# Reading a Helical Binder Against a NusG-like Domain

Our target was a bacterial NusG-like N-terminal domain-containing protein. NusG proteins are transcription factors that bind RNA polymerase.

Target sequence: MKWYVLYTRPHHERVVYERLLRKGFEVYLPLAVVWRQSTGRSRKASIPLFARHVFVHSYLEMYAHLELIGIPGVVRLLEDPQGEFLVVPEEEIRILRQLSGAGVPLGRAGYPTEGWHAQVVEGPLRGITGVIREGSQKTLLVPIHALRVSVTVEISPSQVMPCVDVWGRLTPSHCPTG

The starting binder was a 77-residue helical miniprotein.

Starting design: DDDYYLDYFEYMMDKLGASERLRRALRRFRRAGNGRAARRAYLAALEAYDELEDRGEEVDDEELLRFMKAALEEEDQ

In silico complex, binder last:
């Protein structure tokens, strides 16, 4: 089974997620915690981290493709540049679950092109790797390569450690180099 | 969960700058624990949105908020 991406009509993420669950699919809708100011109150809220995106775990080798695109609110399955259905690696789904499950505010940014690699060494995000840009050292950009975007999270300098691949003996799977 | 739709309405209101009357309506639903009414209003708003989009009309987020307002007012009666 692989993780695929359903692109939905605007504002249909949750209803598509619910419809897929009722049909027995394994589905994932990542939510971001945001802080909101209603009149006189601050409150956490969870909204879709990626607008118009719902993830589904499926074989797609069966008639599942037709069943998925027939769900009200689904526009299409996303495709890669070769025209194959886009696959999100299990690792990136796990990263998204860890980010969402940490209960901290999350944001989005473009795919990182500059900065230095770091790994979170303490707290609920321990083990997550990402990029810190020069002059913006309180924000970790966690790349989601399948989607060519980043998830952003606020960190303190004490929570992260630079990734060092100076000798070629460190494994790239633990600390990606740009 | 029931709070998702209330939270999403409030998120849209914050994003687009909704009237105080609409914010008071949403606060009433939240105090009453009436997440099912919020879900019904949300679905009704999406149905109206989809009807226009299916006819080839461009529908932006402000129009969705207008549909949300109408649906919340209907549930509030």
């Amino acid at each position: 089974m692989k993780w695929y991406v359903l692109y939905t009509r605007p504002h249909h993420e949750r209803v598509v997620y619910e419809r897929l669950l009722r049909k027995g699919f394994e589905v994932y809708l990542p939510l971001a915690v945001v802080w909101r100011q209603s009149t006189g109150r601050s409150r956490k809220a969870s909204i879709p981290l990626f607008a118009r995106h719902v993830f589904v775990h499926s074989y797609l080798e069966m008639y599942a493709h037709l069943e998925l695109i027939g769900i009200p609110g689904v526009v299409r399955l996303l495709e890669d540049p070769q025209g194959e259905f886009l696959v999100v690696p299990e690792e990136e789904i796990r990263i998204l679950r860890q980010l969402s499950g940490a209960g901290v505010p999350l944001g989005r940014a473009g795919y990182p092109t500059e900065g230095w690699h770091a790994q979170v060494v303490e707290g609920p995000l321990r083990g997550i790797t990402g990029v810190i840009r020069e002059g913006s050292q309180k924000t970790l950009l966690v790349p989601i390569h399948a989607l060519r975007v980043s998830v952003t999270v606020e960190i303190s300098p004490s929570q992260v450690m630079p990734c060092v691949d100076v000798w070629g003996r460190l494994t790239p799977s633990h600390c990606p180099t740009g | 969960d029931d709070d998702y739709y209330l939270d999403y309405f409030e998120y849209m209101m914050d994003k687009l700058g909704a009237s105080e009357r609409l914010r008071r309506a949403l606060r009433r639903f939240r105090r009453a624990g009436n997440g099912r009414a919020a879900r019904r209003a949300y679905l009704a708003a999406l149905e109206a949105y989809d009807e226009l989009e299916d006819r080839g009309e461009e529908v932006d987020d402000e129009e969705l908020l207008r549909f949300m307002k109408a649906a919340l007012e209907e549930e509030d009666q």

Let me show you how it sat. Helix 1 of the binder ran along the target's strands, with Tyr4, Tyr8 and Tyr11 near Pro48, His11 and Ile47, and Asp7, Glu10 and Asp14 paired with the arginines Arg36 and Arg43. Tyr5 reached the target's helix at Arg14 and Glu18. Helix 3 lay against that helix and the loop before it: Arg39 paired with Glu18, Tyr42, Leu43 and Leu46 covered Val15 and the histidines, and Asp50, Glu53 and Asp54 gathered around Arg9. Helix 4 added a little contact at His11.

Please keep in mind that structures and outcomes alike were computed, not measured, so any binding effect described here is a prediction that may be wrong.

## Helices 1 and 3 against the arginines, loop and helix

We begin with Glu10Tyr/Glu53Gln. With both edits present, the binder's hold on the target was predicted to stay about the same, so the starting design remained the current lead. Glu10 had paired with the target's Arg36 and Arg43; Tyr10 kept only a contact with Arg36. Gln53 lost the salt bridge to Arg9, and Asp14 lost its own to Arg36. Perhaps no single one of these charge pairs was decisive, though one edit could have masked the other.

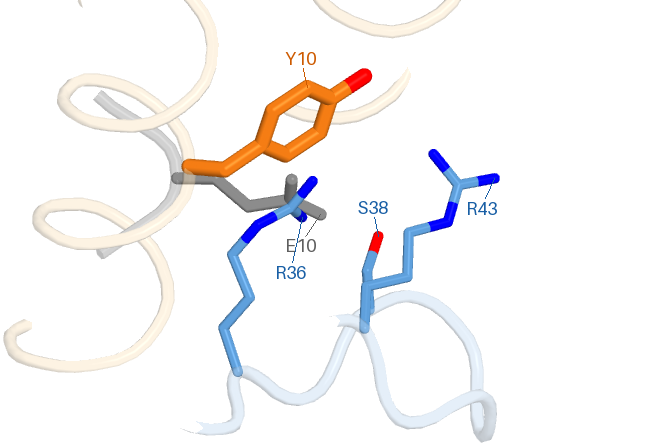
Close-up of Glu10Tyr, with the old side chain in gray, the new one in orange and the target's Arg36, Ser38 and Arg43 in blue. Only one of the repeated predictions is pictured each time, with dashes for its possible hydrogen bonds; the description keeps to bonds found in a majority of the models.

For the Tyr8Arg variant, the predicted strength of binding shrank, and the lead stayed put. Tyr8 had rested on the target's His11 and Pro48 and hydrogen-bonded to His11. Arg8 kept the hydrogen bond and the Pro48 contact but lost the broader touch on His11, while Glu53 let go of Arg9. The likely cost was the aromatic ring, which suits a histidine and a proline.

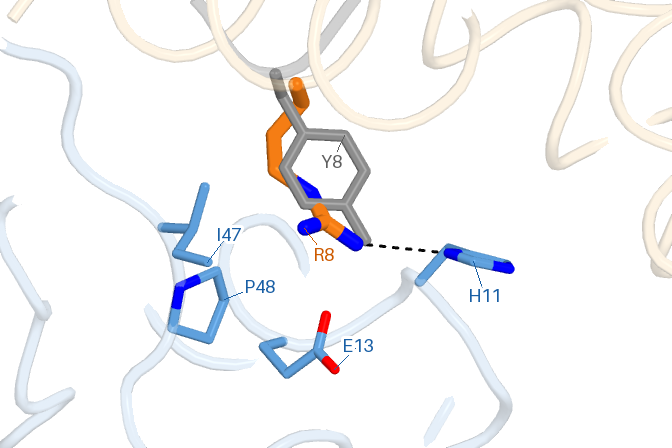
Close-up of Tyr8Arg near the target's His11, Glu13, Ile47 and Pro48.

Following Tyr4Leu/Tyr11Phe, this binder was predicted to bind the target far more weakly than the lead, which was kept. Tyr4 had touched the target's Arg14 and Pro48, and Tyr11 had touched Arg36 and Ile47. The model could not place the variant reliably, so there were no new contacts to read. Losing the ring at position 4 may have hurt, but the edits came as a pair.

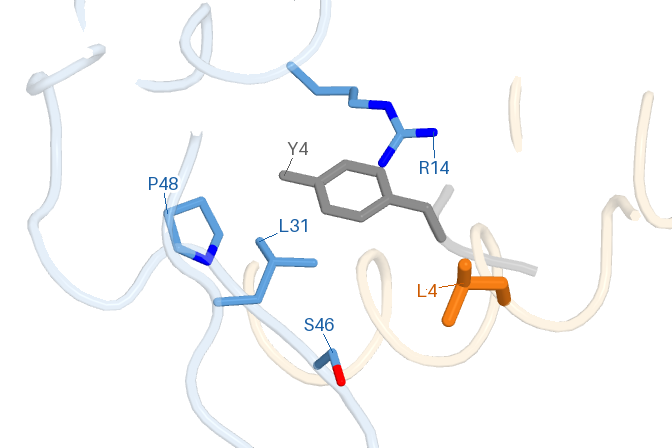
Close-up of Tyr4Leu, the variant laid onto the earlier design's pose, with the target's Arg14, Leu31, Ser46 and Pro48.

Variant Asp14Glu/Tyr42Phe/Glu53Arg behaved, in the prediction, as a badly compromised binder, and the lead did not change. Asp14 had paired with the target's Arg36, Tyr42 had bonded to the backbone of His11 and covered Val15, and Glu53 had paired with Arg9. Again the variant's placement was too uncertain to interpret. Arg53 would put positive charge near Arg9, a plausible problem, but three edits moved together.

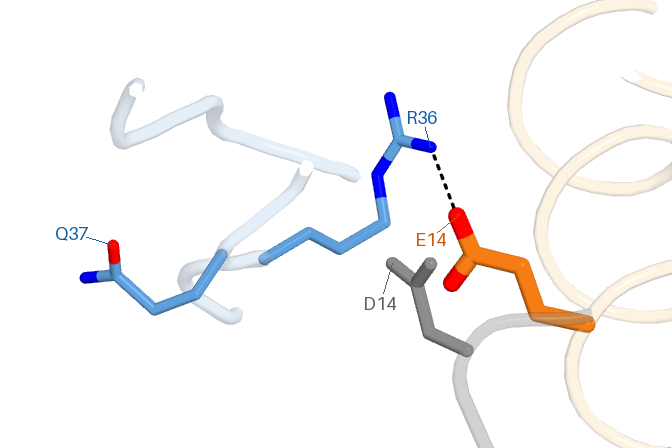
Close-up of Asp14Glu, with the target's Arg36 and Gln37.

Predicted affinity following Tyr42Arg/Tyr49Phe turned out much lower, so the starting design still led. Tyr42 had held the backbone of the target's His11 and lain against Val15; Tyr49 had covered Pro10 and His11. No dependable pose came back. A charged arginine is a poor match for greasy Val15, which may be part of the story, but this pair could not separate the two positions.

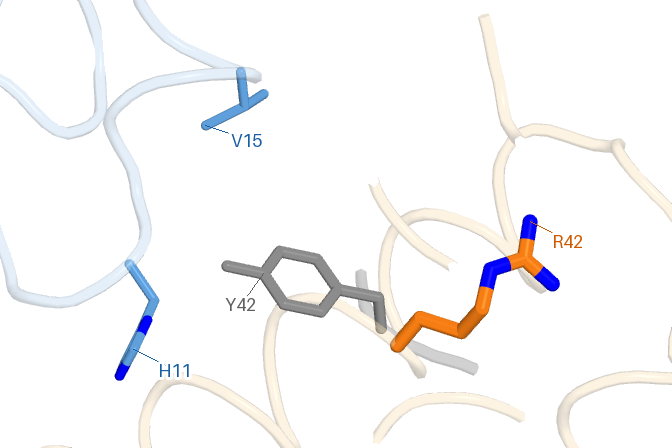
Close-up of Tyr42Arg, with the target's His11 and Val15.

## The binder's outer surfaces

Now we step away from the contact surface. With Arg36Ala/Arg66Ala present, both in the binder, the hold on the target was predicted to tighten, and this became the current lead. Neither residue had a steady target contact, before or after. At the interface, Glu10's backbone gained a hydrogen bond to the target's Arg36, while Leu46 lost its contact with His11. One possible reason is charge: the binder shed two positive groups, and the target's surface here is rich in arginine.

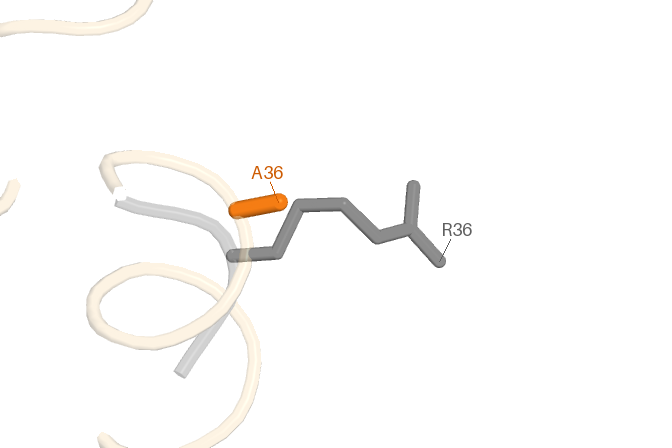
Close-up of the binder's Arg36Ala, with no target residue close enough to be drawn.

For the Ala25Leu/Glu63Thr/Glu74Ala variant, the predicted strength of binding shrank sharply, and the double-alanine design stayed in front. None of the three original residues had been in steady contact with the target, and the variant could not be placed with any assurance. The contacts therefore don't explain the drop, nor do they say which edit caused it.

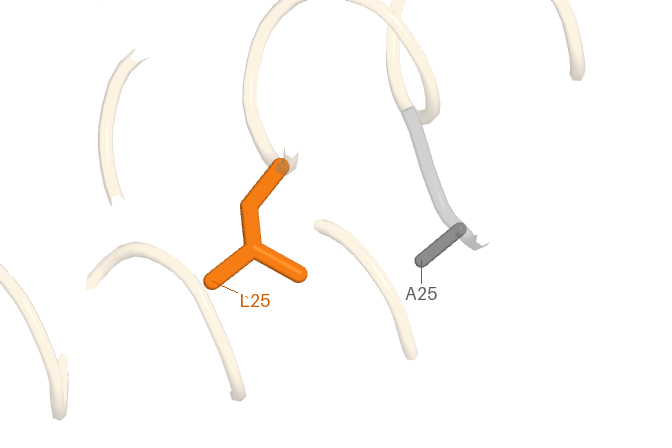
Close-up of Ala25Leu, the variant laid onto the earlier design's pose, with no target residue close enough to be drawn.

## Returning to the contacting helices

Following Asp14Glu/Arg30Tyr/Arg39Lys, this binder was predicted to bind the target far more weakly, and the lead was retained. In that lead, Asp14 only grazed the target's Arg36 and Ser38, Arg30 lay beside the like-charged Arg36 and Arg43, and Arg39 paired with Glu18. Two of the edits preserved charge and the third removed a positive group near arginines, so the size of the loss was surprising. With no reliable pose, it went unexplained.

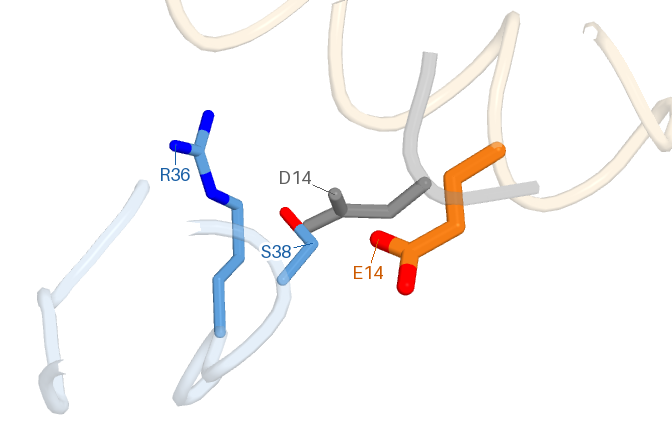
Close-up of Asp14Glu in this design, with the target's Arg36 and Ser38.

Variant Tyr5Arg, a single edit, behaved as a severely compromised binder in the prediction, leaving the lead as it was. Tyr5 had rested on the target's Arg14 and hydrogen-bonded to Glu18. The new arginine could not be placed confidently. Repulsion from Arg14 is a reasonable suspicion, although nearby Glu18 might have been expected to offset some of it.

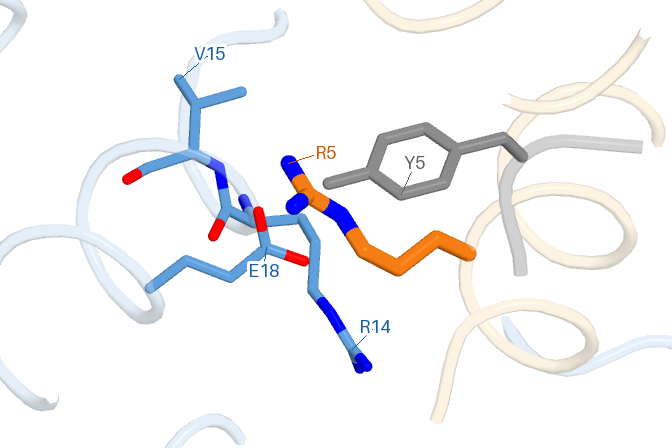
Close-up of Tyr5Arg, the variant laid onto the earlier design's pose, with the target's Arg14, Val15 and Glu18.

Predicted affinity following Met12Leu/Tyr49Leu turned out much lower, and the lead carried on unchanged. Met12 had touched the target's His11, and Tyr49 had lain against His12. Once more, the model offered no pose worth reading. Leucine at 49 gives up an aromatic ring beside a histidine, which may have mattered, but Met12Leu was there too.

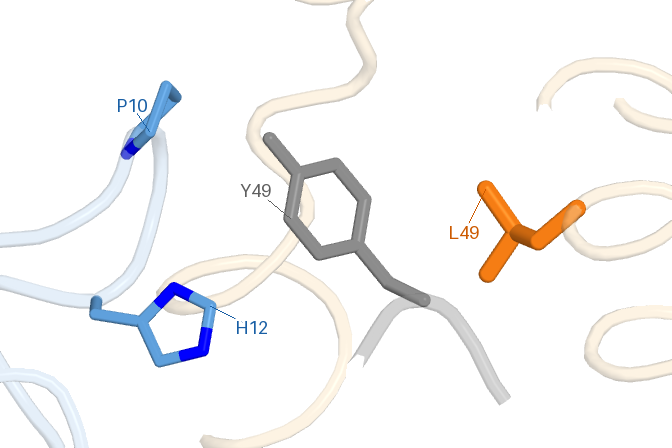
Close-up of Tyr49Leu, the variant laid onto the earlier design's pose, with the target's Pro10 and His12.

## Helix 4 and its surroundings

With Leu22Ser/Glu63Thr/Lys69Gln present, the binder's hold on the target was predicted to tighten, and all three edits were carried forward in a new lead. Leu22 sits on helix 2, the other two on helix 4. None touched the target steadily before or after, and no other contact changed. The interface offers no explanation, and the three edits can't be told apart.

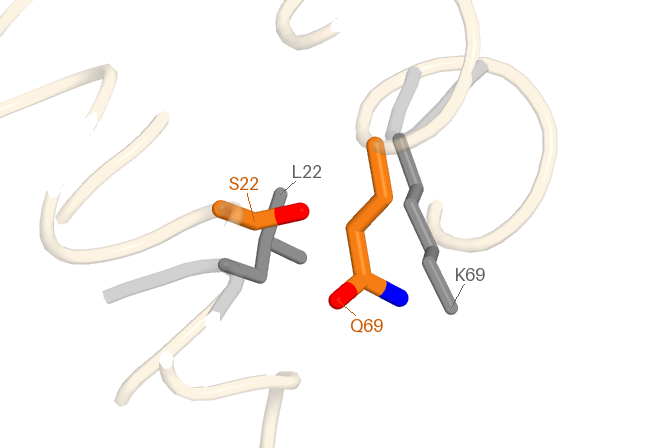
Close-up of Leu22Ser and Lys69Gln, with no target residue close enough to be drawn.

For the Asp61Glu variant, the predicted strength of binding grew, and this edit joined the lead. Oddly, the local contact weakened: Asp61 had hydrogen-bonded to the target's His11, while Glu61 only brushed it. Elsewhere, Tyr11 gained Val34 and Ala45, and Tyr49 gained His11, while Tyr4 and Tyr8 both left Pro48 and Tyr8 lost its hydrogen bond to His11. Better nonpolar cover around Tyr11 may have helped, but the trade was mixed.

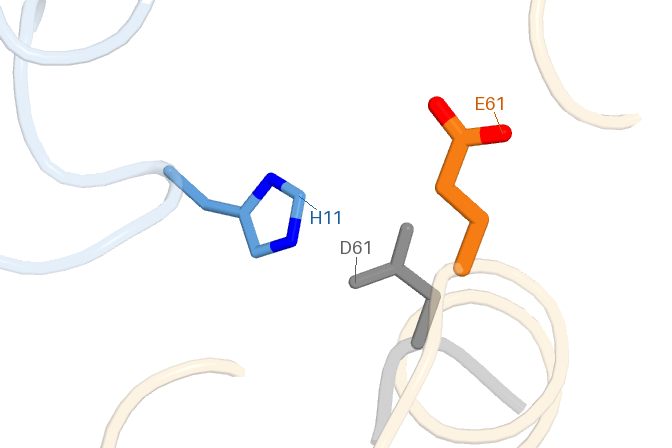
Close-up of Asp61Glu, with the target's His11.

## Helices 1 and 3 in the new setting

Following Glu47Ala, this binder was predicted to bind the target about as strongly as before, so the lead stood. Position 47 had no steady target contact with either side chain. Glu10 did gain contact and a salt bridge with the target's Arg36, yet that brought no clear predicted benefit. It fits the idea that Glu10's charge pairs are useful but not decisive.

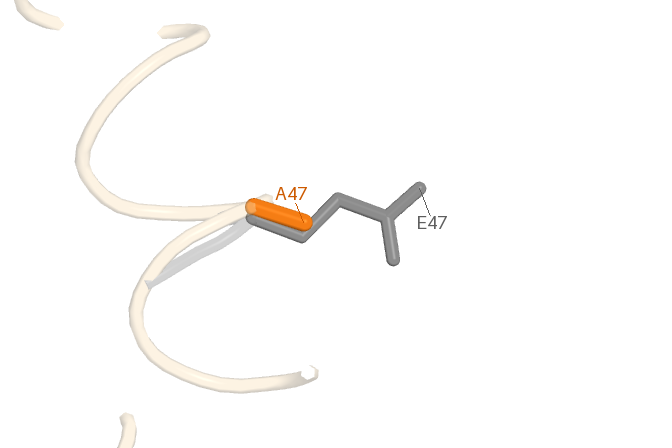
Close-up of Glu47Ala, with no target residue close enough to be drawn.

Variant Asp7Tyr/Asp14Asn/Arg39Pro behaved as a badly compromised binder in the prediction, and the lead was untouched. Tyr7 did gain contact with the target's Arg36 and Ala45. But Asn14 lost the salt bridge to Arg36, and Pro39 lost the one to Glu18. Contacts from Tyr11 to Ala45, Tyr49 to His11 and Glu53 to Pro10 went as well. Losing two charge pairs is a likely contributor, though no single edit can be blamed.

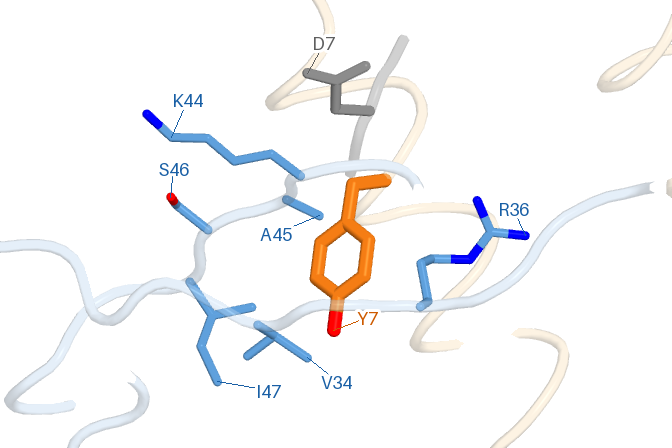
Close-up of Asp7Tyr, with the target's Val34, Arg36, Lys44, Ala45, Ser46 and Ile47.

Predicted affinity following Tyr49Phe, now on its own, turned out essentially unchanged, and the lead kept its tyrosine. Phe49 stayed against the target's His11 just as Tyr49 had. The two side chains differ only by a hydroxyl, so the ring was probably doing most of the work here.

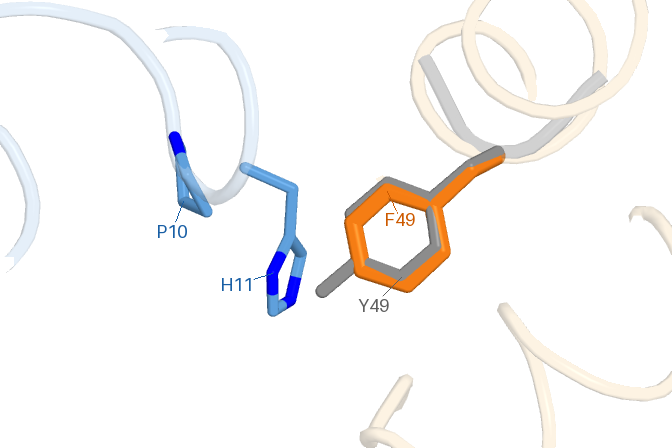
Close-up of Tyr49Phe, with the target's Pro10 and His11.

With Leu43Ile present, the hold on the target was predicted to stay about level, so Leu43 remained in the lead. Leu43 had covered the target's Val15; Ile43 touched it only lightly, while Arg39 gained contact with Glu18. Isoleucine is just as greasy and the same size, which may be why the swap cost so little.

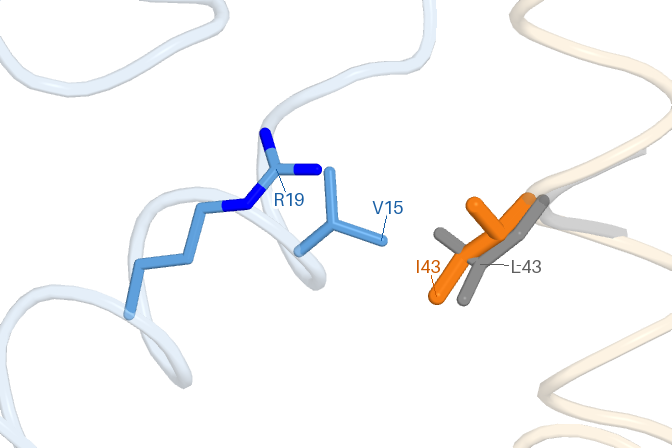
Close-up of Leu43Ile, with the target's Val15 and Arg19.

## The Arg9 corner

For the Glu53Ala variant, the predicted strength of binding shrank, and Glu53 stayed in the lead. Glu53 had paired with the target's Arg9 and touched Pro10; Ala53 scarcely met Arg9. Tyr11 also lost Val34 and Ala45, despite small gains by Tyr8 and Glu61 at His11 and by Arg30 at Arg43. Alanine is probably too short and nonpolar to serve Arg9. The earlier glutamine, longer and polar, came through in combination without a clear loss.

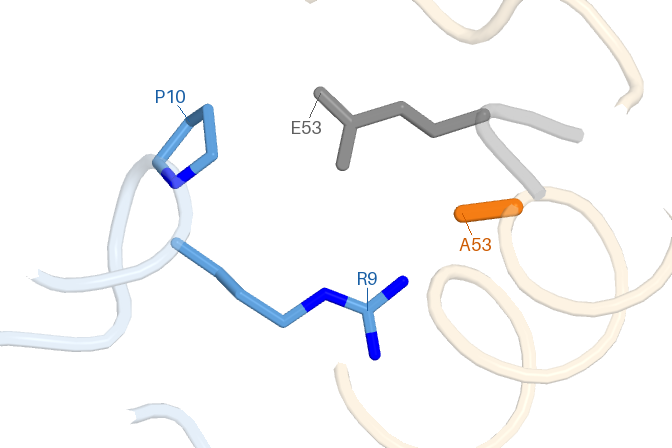
Close-up of Glu53Ala, with the target's Arg9 and Pro10.

Following Asp54Thr, this binder was predicted to bind the target more weakly, and the lead was kept. Asp54 had formed a salt bridge with Arg9; Thr54 made only slight contact. Threonine is polar but uncharged, so the lost attraction to Arg9 is the likely reason.

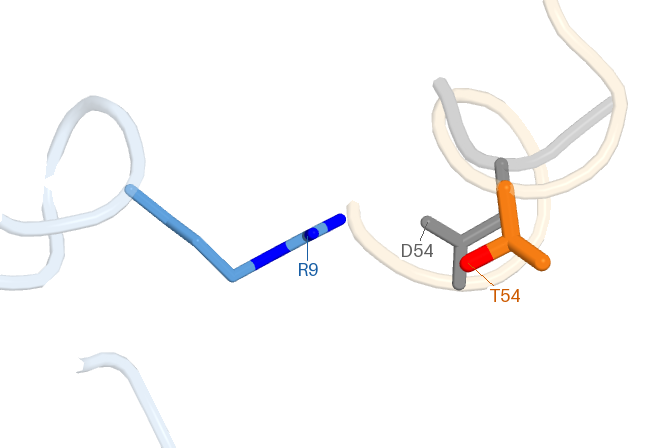
Close-up of Asp54Thr, with the target's Arg9.

## The design that came through

The overall best was the Asp61Glu design, which also carried Arg36Ala, Arg66Ala, Leu22Ser, Glu63Thr and Lys69Gln. It was predicted to bind far more strongly than the starting design.

Final design: DDDYYLDYFEYMMDKLGASERSRRALRRFRRAGNGAAARRAYLAALEAYDELEDRGEEVDEETLLAFMQAALEEEDQ

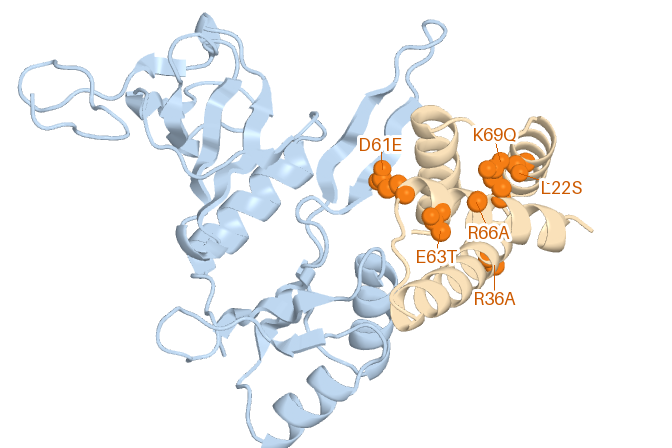
The whole final complex, with the target in pale blue, the binder in pale orange and the side chains that differ from the start as orange spheres.

## What this target wants from a binder

The predictions favor acids around the target's arginines. At Arg9, Asp54 was worth keeping, and Glu53 did better than alanine, though glutamine was tolerated alongside Glu10Tyr. At Arg36, every design that altered Asp14 fell sharply, but always with other edits present. Glu10 looked more replaceable.

They also favor aromatic side chains on helix 1. Arginine was a poor substitute for Tyr5 or Tyr8 when tested alone. Tyr4 and Tyr11 probably belong in this group, but they were only changed together. On helix 3, position 49 seems to want a ring, with or without its hydroxyl, and position 43 a greasy side chain against Val15. Tyr42 and Arg39, which meet His11, Val15 and Glu18, look worth keeping, though neither was tested alone.

Away from the contacts, the predictions favored removing the binder's Arg36 and Arg66, and trading Leu22, Glu63 and Lys69 for small or neutral polar residues. Such positions are not automatically safe: the group containing Ala25Leu and Glu74Ala fell badly. What to avoid, then, is new positive charge facing Arg9 or Arg14, lost acids at the Arg9 corner, and the assumption that a residue far from the target cannot matter.